# A nanobody against a CoA binding domain protein

Let's begin with the surface our binder covers, on a CoA binding domain protein from Bacillota. It is a patchwork of helices and loops, where phenylalanine, proline, leucine and valine lie among charged side chains.

Here is the target: MTIQQALDQKVWAVIGATDKTEKFGYKIYKCLKDHGYEVYPVNPNVAEVDGDKCYSSLSALPVVPAVVDFVVPESAGLAALDECKELGISTVWLQPGADKPSVVEKAHALNLHVIQDCVLVQLP

And here is the starting nanobody: QLQLVESGGGLVQAGGSMRLSCAASGSIIGILLGWHRQAPGKQRELVAAIVRDFIDYDDSVKGRFTISRDNTKNTVYLQMNSLKVEDTAVYYCARLAKQGGRSIMYWGQGTQVTVSS

Modelled complex:
Amino acid sequence: MTIQQALDQKVWAVIGATDKTEKFGYKIYKCLKDHGYEVYPVNPNVAEVDGDKCYSSLSALPVVPAVVDFVVPESAGLAALDECKELGISTVWLQPGADKPSVVEKAHALNLHVIQDCVLVQLP
Amino acid sequence: QLQLVESGGGLVQAGGSMRLSCAASGSIIGILLGWHRQAPGKQRELVAAIVRDFIDYDDSVKGRFTISRDNTKNTVYLQMNSLKVEDTAVYYCARLAKQGGRSIMYWGQGTQVTVSS
């Protein structure tokens, strides 16, 4: 899967979205939302992001996203990869800092399509 | 292909300051640039990143480290204040580059920062 093919998908989730407006997790979520994507924020520690309901996990989402954007530490990323596999989510987008070798290697071992890029670069 | 060269590392006492520089061989306008670090026995971790007017820091360095850039010199800086022994690591400048239909993270060679107690 190419970067453009992933960007053509309508339904996204952002794991690590946050209500702290200075953090990349907020900016990535806001960027996708402002560009017209159906994007869901996921963070077990946050109730809302940019006025939208934030979900505790991928399994709690009302739809299955086509692309999951990762902006979380290694341990949360490794756990979320298992959820992606269980839910039939085939494409993961690893932001800079979320793409530690262990996370990338596990995603490949699970036969997921892995993108290592930044949404803020791709969607100006 | 954009080349990245770090400089400015060395030995510093805890509580001290140090400034790292990363010189790029081409324009850095619109490119995601970051500083990462790798302590002995640990995985490389993102410390600070800048893209356009967006800046983010790892919580462990927020308030102590400042990322900045000079687009006319194609250079990115990391000002490190109030240094702690746990900041000891090899610091890498990095950027994303598109190659064909993919993006690849490009790394500098790294500069050693050692903070002594």

We number each chain sequentially, without an antibody scheme. Every structure and binding outcome here is computed, and none is measured. Each design is made from the best one so far, which we call the template.

## 1. L32V

We start in the binder's CDR1, where L32 rests against the target's P96, C118 and V121. Versus the template, L32V is predicted to bind far worse. No reliable pose emerges, so we can only infer that valine is too short for this nonpolar patch. We keep leucine.

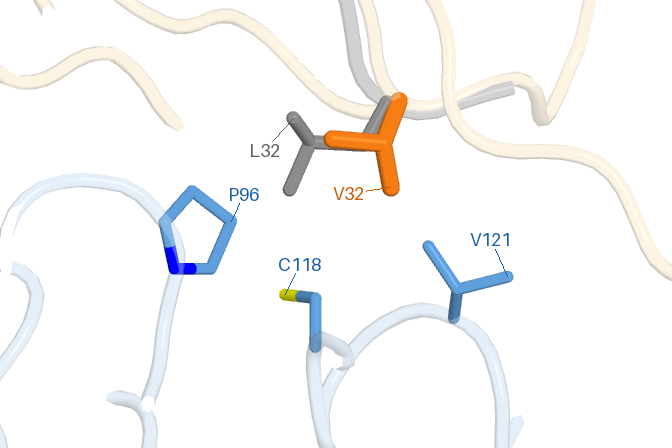
L32V beside target P96, C118 and V121, with the old side chain gray, the new one orange and target residues blue. Dashes in these pictures mark polar contacts in a single prediction; only those that persist from model to model count as bonds in the text.

## 2. R52G

In CDR2, R52 hydrogen-bonds to the backbone of target L120 and leans on P124. In this model, R52G appears to leave the binder much worse at binding, with no dependable placement. Glycine removes the side chain and loosens the backbone, and either could matter. Arginine stays.

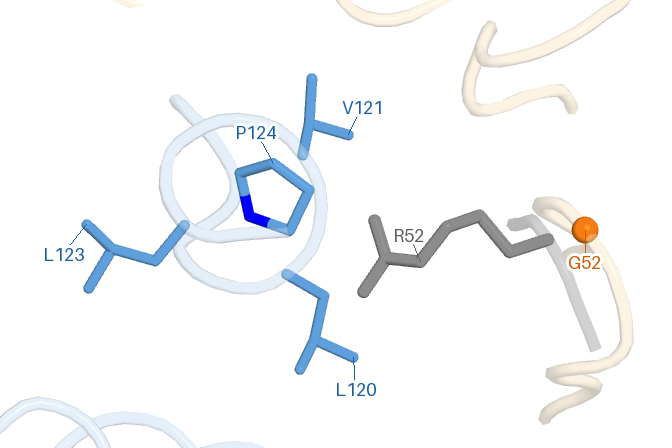
R52G laid onto the earlier pose, near target L120, V121, L123 and P124.

## 3. L32M

Now we put methionine in place of L32, the leucine against target P96, C118 and V121. In the prediction, L32M seems to help binding.

Methionine keeps those partners and adds target F24, probably because its longer, flexible chain reaches farther. Elsewhere, binder Q43 picks up target P101, and binder S103 hydrogen-bonds to target Q122. This design becomes our template.

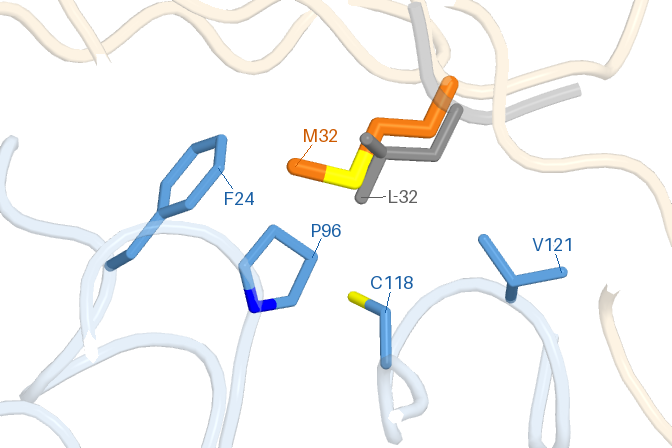
L32M among target F24, P96, C118 and V121.

## 4. I55T

I55, in CDR2, only grazes target E22, F24 and K27. For the I55T design, the predicted strength of binding shrinks.

T55 makes a backbone hydrogen bond to target K27, while target Q122 trades its hydrogen bond with binder S103 for one with binder K98. These contacts don't readily explain the decline. We keep isoleucine.

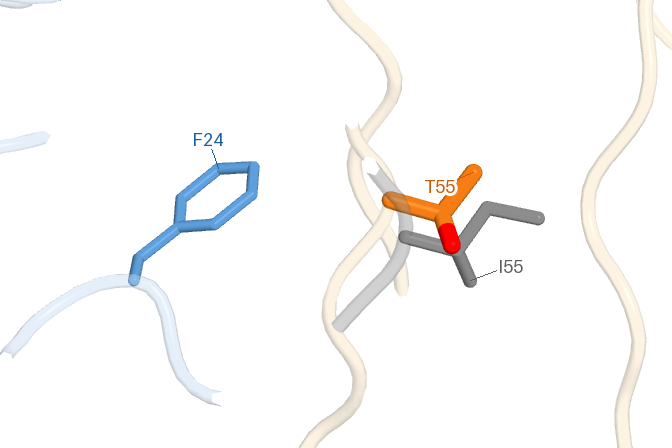
I55T next to target F24.

## 5. D56T+R102S

Here two substitutions come together. D56, in CDR2, lies against target K23 and F24, with a salt bridge to the lysine and a hydrogen bond to the phenylalanine's backbone. R102, in CDR3, just brushes target I3, D117 and Q122.

Compared with the template, D56T+R102S is expected to bind far worse, and its pose is uncertain. Losing the aspartate's charge is a plausible cause, but we can't separate the two substitutions. Neither goes forward.

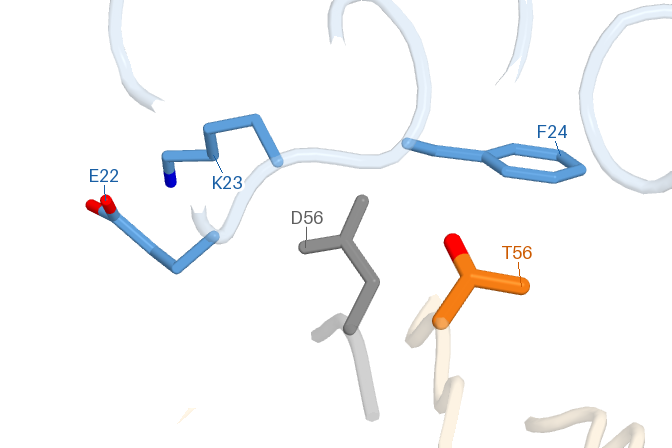
D56T beside target E22, K23 and F24.

## 6. D56L

This time D56 changes alone, so leucine replaces the residue that pairs with target K23 and bonds to the backbone of F24. As modelled, D56L leaves the nanobody worse at binding.

Leucine touches target F24 and P96 but makes neither polar interaction. Binder R52 gains contact with target L120, and binder D58 a salt bridge to target K100, while binder Q43 loses links to target E74, K100 and S102. Nonpolar contact seems a poor trade for the aspartate's pairing, and D56 stays.

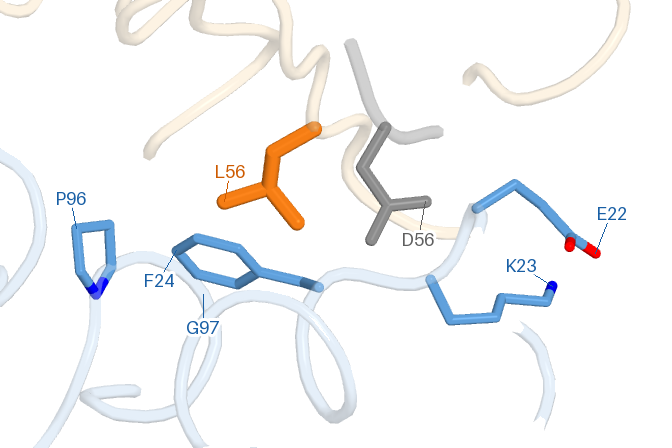
D56L with target E22, K23, F24, P96 and G97.

## 7. R52L+S103Y

Recall that binder R52 holds the backbone of target L120 and touches P124. S103, in CDR3, hydrogen-bonds to target D117 and Q122. R52L+S103Y seems to hurt predicted binding badly.

We get no trustworthy pose. Leucine's side chain cannot hydrogen-bond, and tyrosine may be too bulky for the serine's place, so either could be responsible. The template stands.

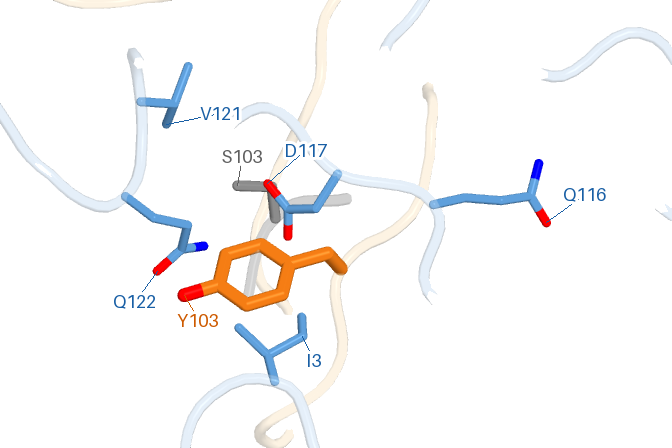
S103Y laid onto the earlier pose, near target I3, Q116, D117, V121 and Q122.

## 8. F54L

F54, in CDR2, sits against target K27 and L120. Versus the template, F54L is predicted to bind better.

Leucine has the same partners, so the contacts alone don't tell us why. Perhaps a smaller aliphatic group fits more comfortably between the lysine's stem and the target's leucine. We carry F54L forward alongside L32M.

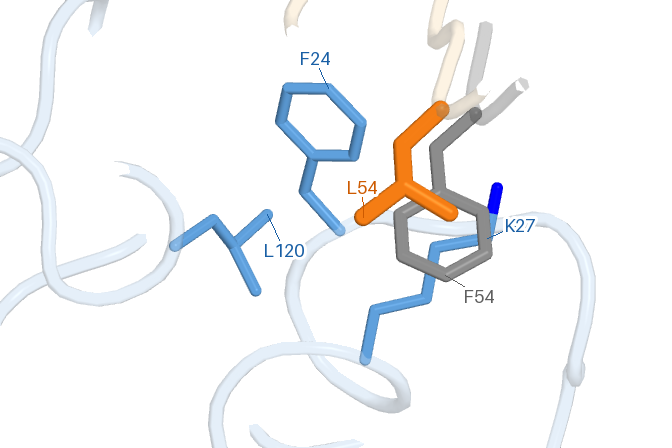
F54L beside target F24, K27 and L120.

## 9. L54W

Staying here, we exchange L54, which touches target K27 and L120, for tryptophan. In this model, L54W appears to make a much poorer binder.

Tryptophan keeps K27 but loses L120, and a salt bridge appears between binder E45 and target K100. Leucine thus ranks above both aromatics, which suggests that room is limited. L54 remains.

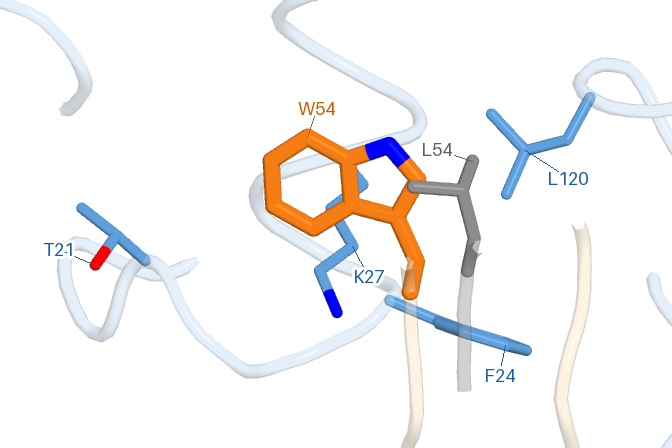
L54W with target T21, F24, K27 and L120.

## 10. L96F

Over in CDR3, binder L96 rests on target D117. By the prediction, L96F seems to weaken binding sharply.

The ring touches target P96 and C118 as well as D117. Notice that more neighbors need not mean a better fit, as a rigid ring may crowd this spot. We keep leucine.

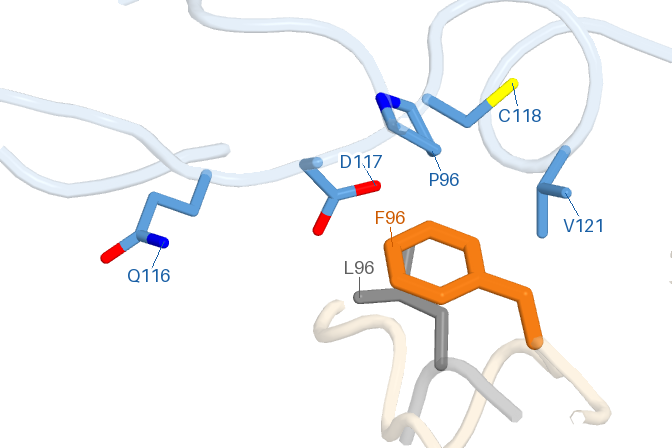
L96F among target P96, Q116, D117, C118 and V121.

## 11. V51I+R52G

In CDR2, V51 nestles against target L120 and V121, while R52 engages the L120 backbone and P124. For V51I+R52G, computed binding strength falls steeply, and no convincing pose remains.

R52G already did similar harm alone in an earlier template, so it may be enough to explain this. We learn little about isoleucine, and adopt neither substitution.

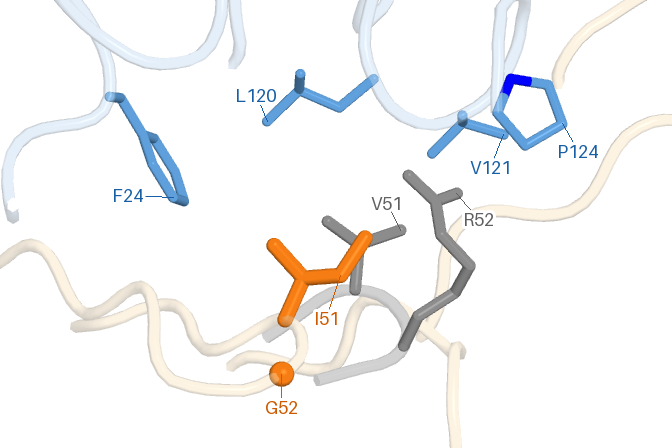
V51I+R52G near target F24, L120, V121 and P124.

## 12. S103F

In the current template, CDR3's S103 touches target D117 and hydrogen-bonds to it. Against that template, S103F is predicted to bind far worse.

The binder can't be placed with confidence. Phenylalanine removes the hydroxyl and adds bulk, so this site probably prefers something small and polar, which also fits the design containing tyrosine. Serine stays.

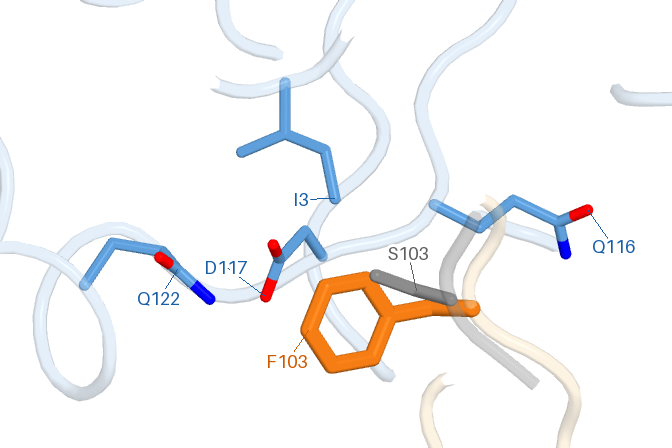
S103F beside target I3, Q116, D117 and Q122.

## 13. I31A+R102G

Neither I31 in CDR1 nor R102 in CDR3 has a lasting target contact in this template. In the model, I31A+R102G appears to leave the binder far better at binding.

A31 still has no regular partner, G102 makes a backbone hydrogen bond to target Q122, and binder M32 loses target V121. Glycine may let CDR3 settle closer, or alanine may ease the shape of CDR1. Neither is tried alone, so we credit the pair and carry both forward.

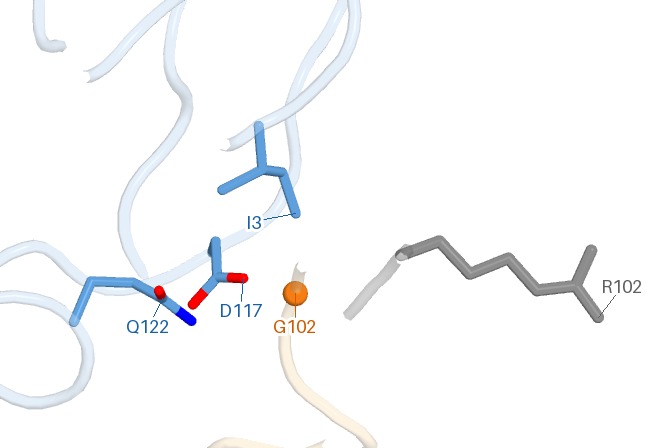
R102G with the old binder laid onto the new pose, near target I3, D117 and Q122.

## 14. M32L

Binder M32 now touches target F24, P96 and C118, and we return it to leucine. M32L seems neutral for predicted binding.

Leucine retains only C118, so the contacts don't explain the tie. Methionine's earlier advantage may depend on its surroundings, which now include A31. The template keeps M32.

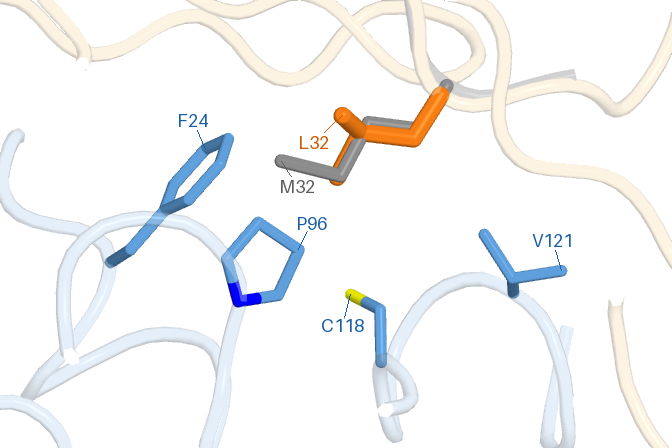
M32L among target F24, P96, C118 and V121.

## 15. A97V

A97, in CDR3, makes only glancing contact with target V121. For A97V, the predicted strength of binding holds about steady. Valine also just skims V121, which suggests a peripheral position with a little room to spare. We keep alanine.

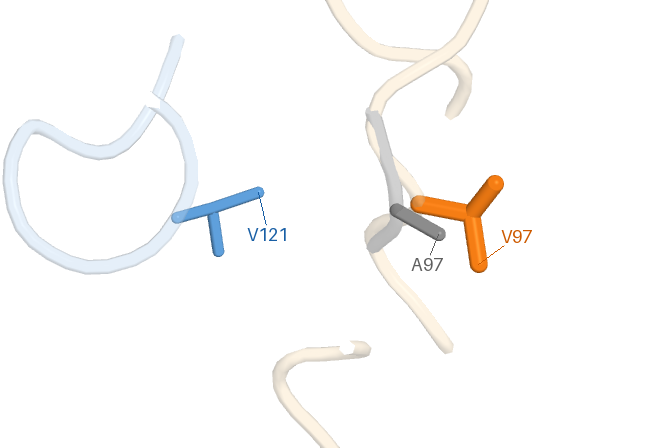
A97V next to target V121.

## The top-ranked design

Our best is design 13, which carries I31A+L32M+F54L+R102G. It is predicted to bind far better than the start, and its interface is modelled with confidence.

Here is its sequence: QLQLVESGGGLVQAGGSMRLSCAASGSIIGAMLGWHRQAPGKQRELVAAIVRDLIDYDDSVKGRFTISRDNTKNTVYLQMNSLKVEDTAVYYCARLAKQGGGSIMYWGQGTQVTVSS

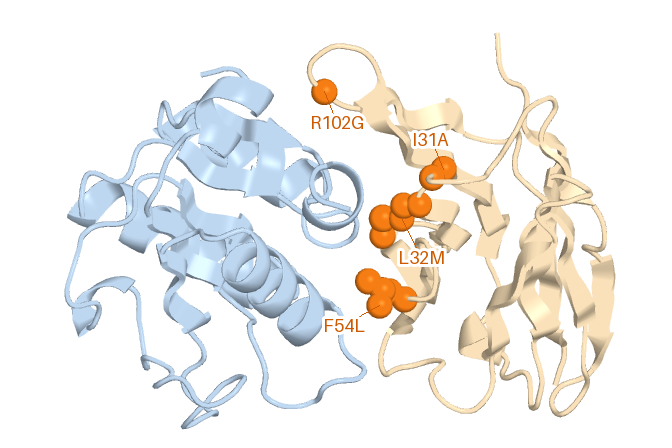
The whole final complex, with the target pale blue, the binder pale orange and side chains that differ from the start as orange spheres.

## What this target wants

So what do the predictions favor? On the nonpolar patches, they favor medium-sized aliphatic side chains. That means methionine at binder position 32 against target F24, P96 and C118, though leucine does about as well in the final background. It also means leucine at 54 against target K27 and L120, and leucine at 96 beside target C118.

Around those, they favor specific polar partners: binder R52 for the backbone of target L120, binder D56 for target K23 and the F24 backbone, and a small serine at 103 for target D117 and Q122. Alanine at 31 and glycine at 102 are favored as a pair.

The framework takes part too, although we never vary it. Its Q43 bonds to target E74 and S102, its L46 covers target P96 and G97, and its D59 and K62 pair with target K23 and E22 respectively.

Finally, the predictions advise against shortening position 32 to valine, putting threonine at 55, stripping the polar side chains from 52 or 56, and placing aromatic bulk at 54, 96 or 103.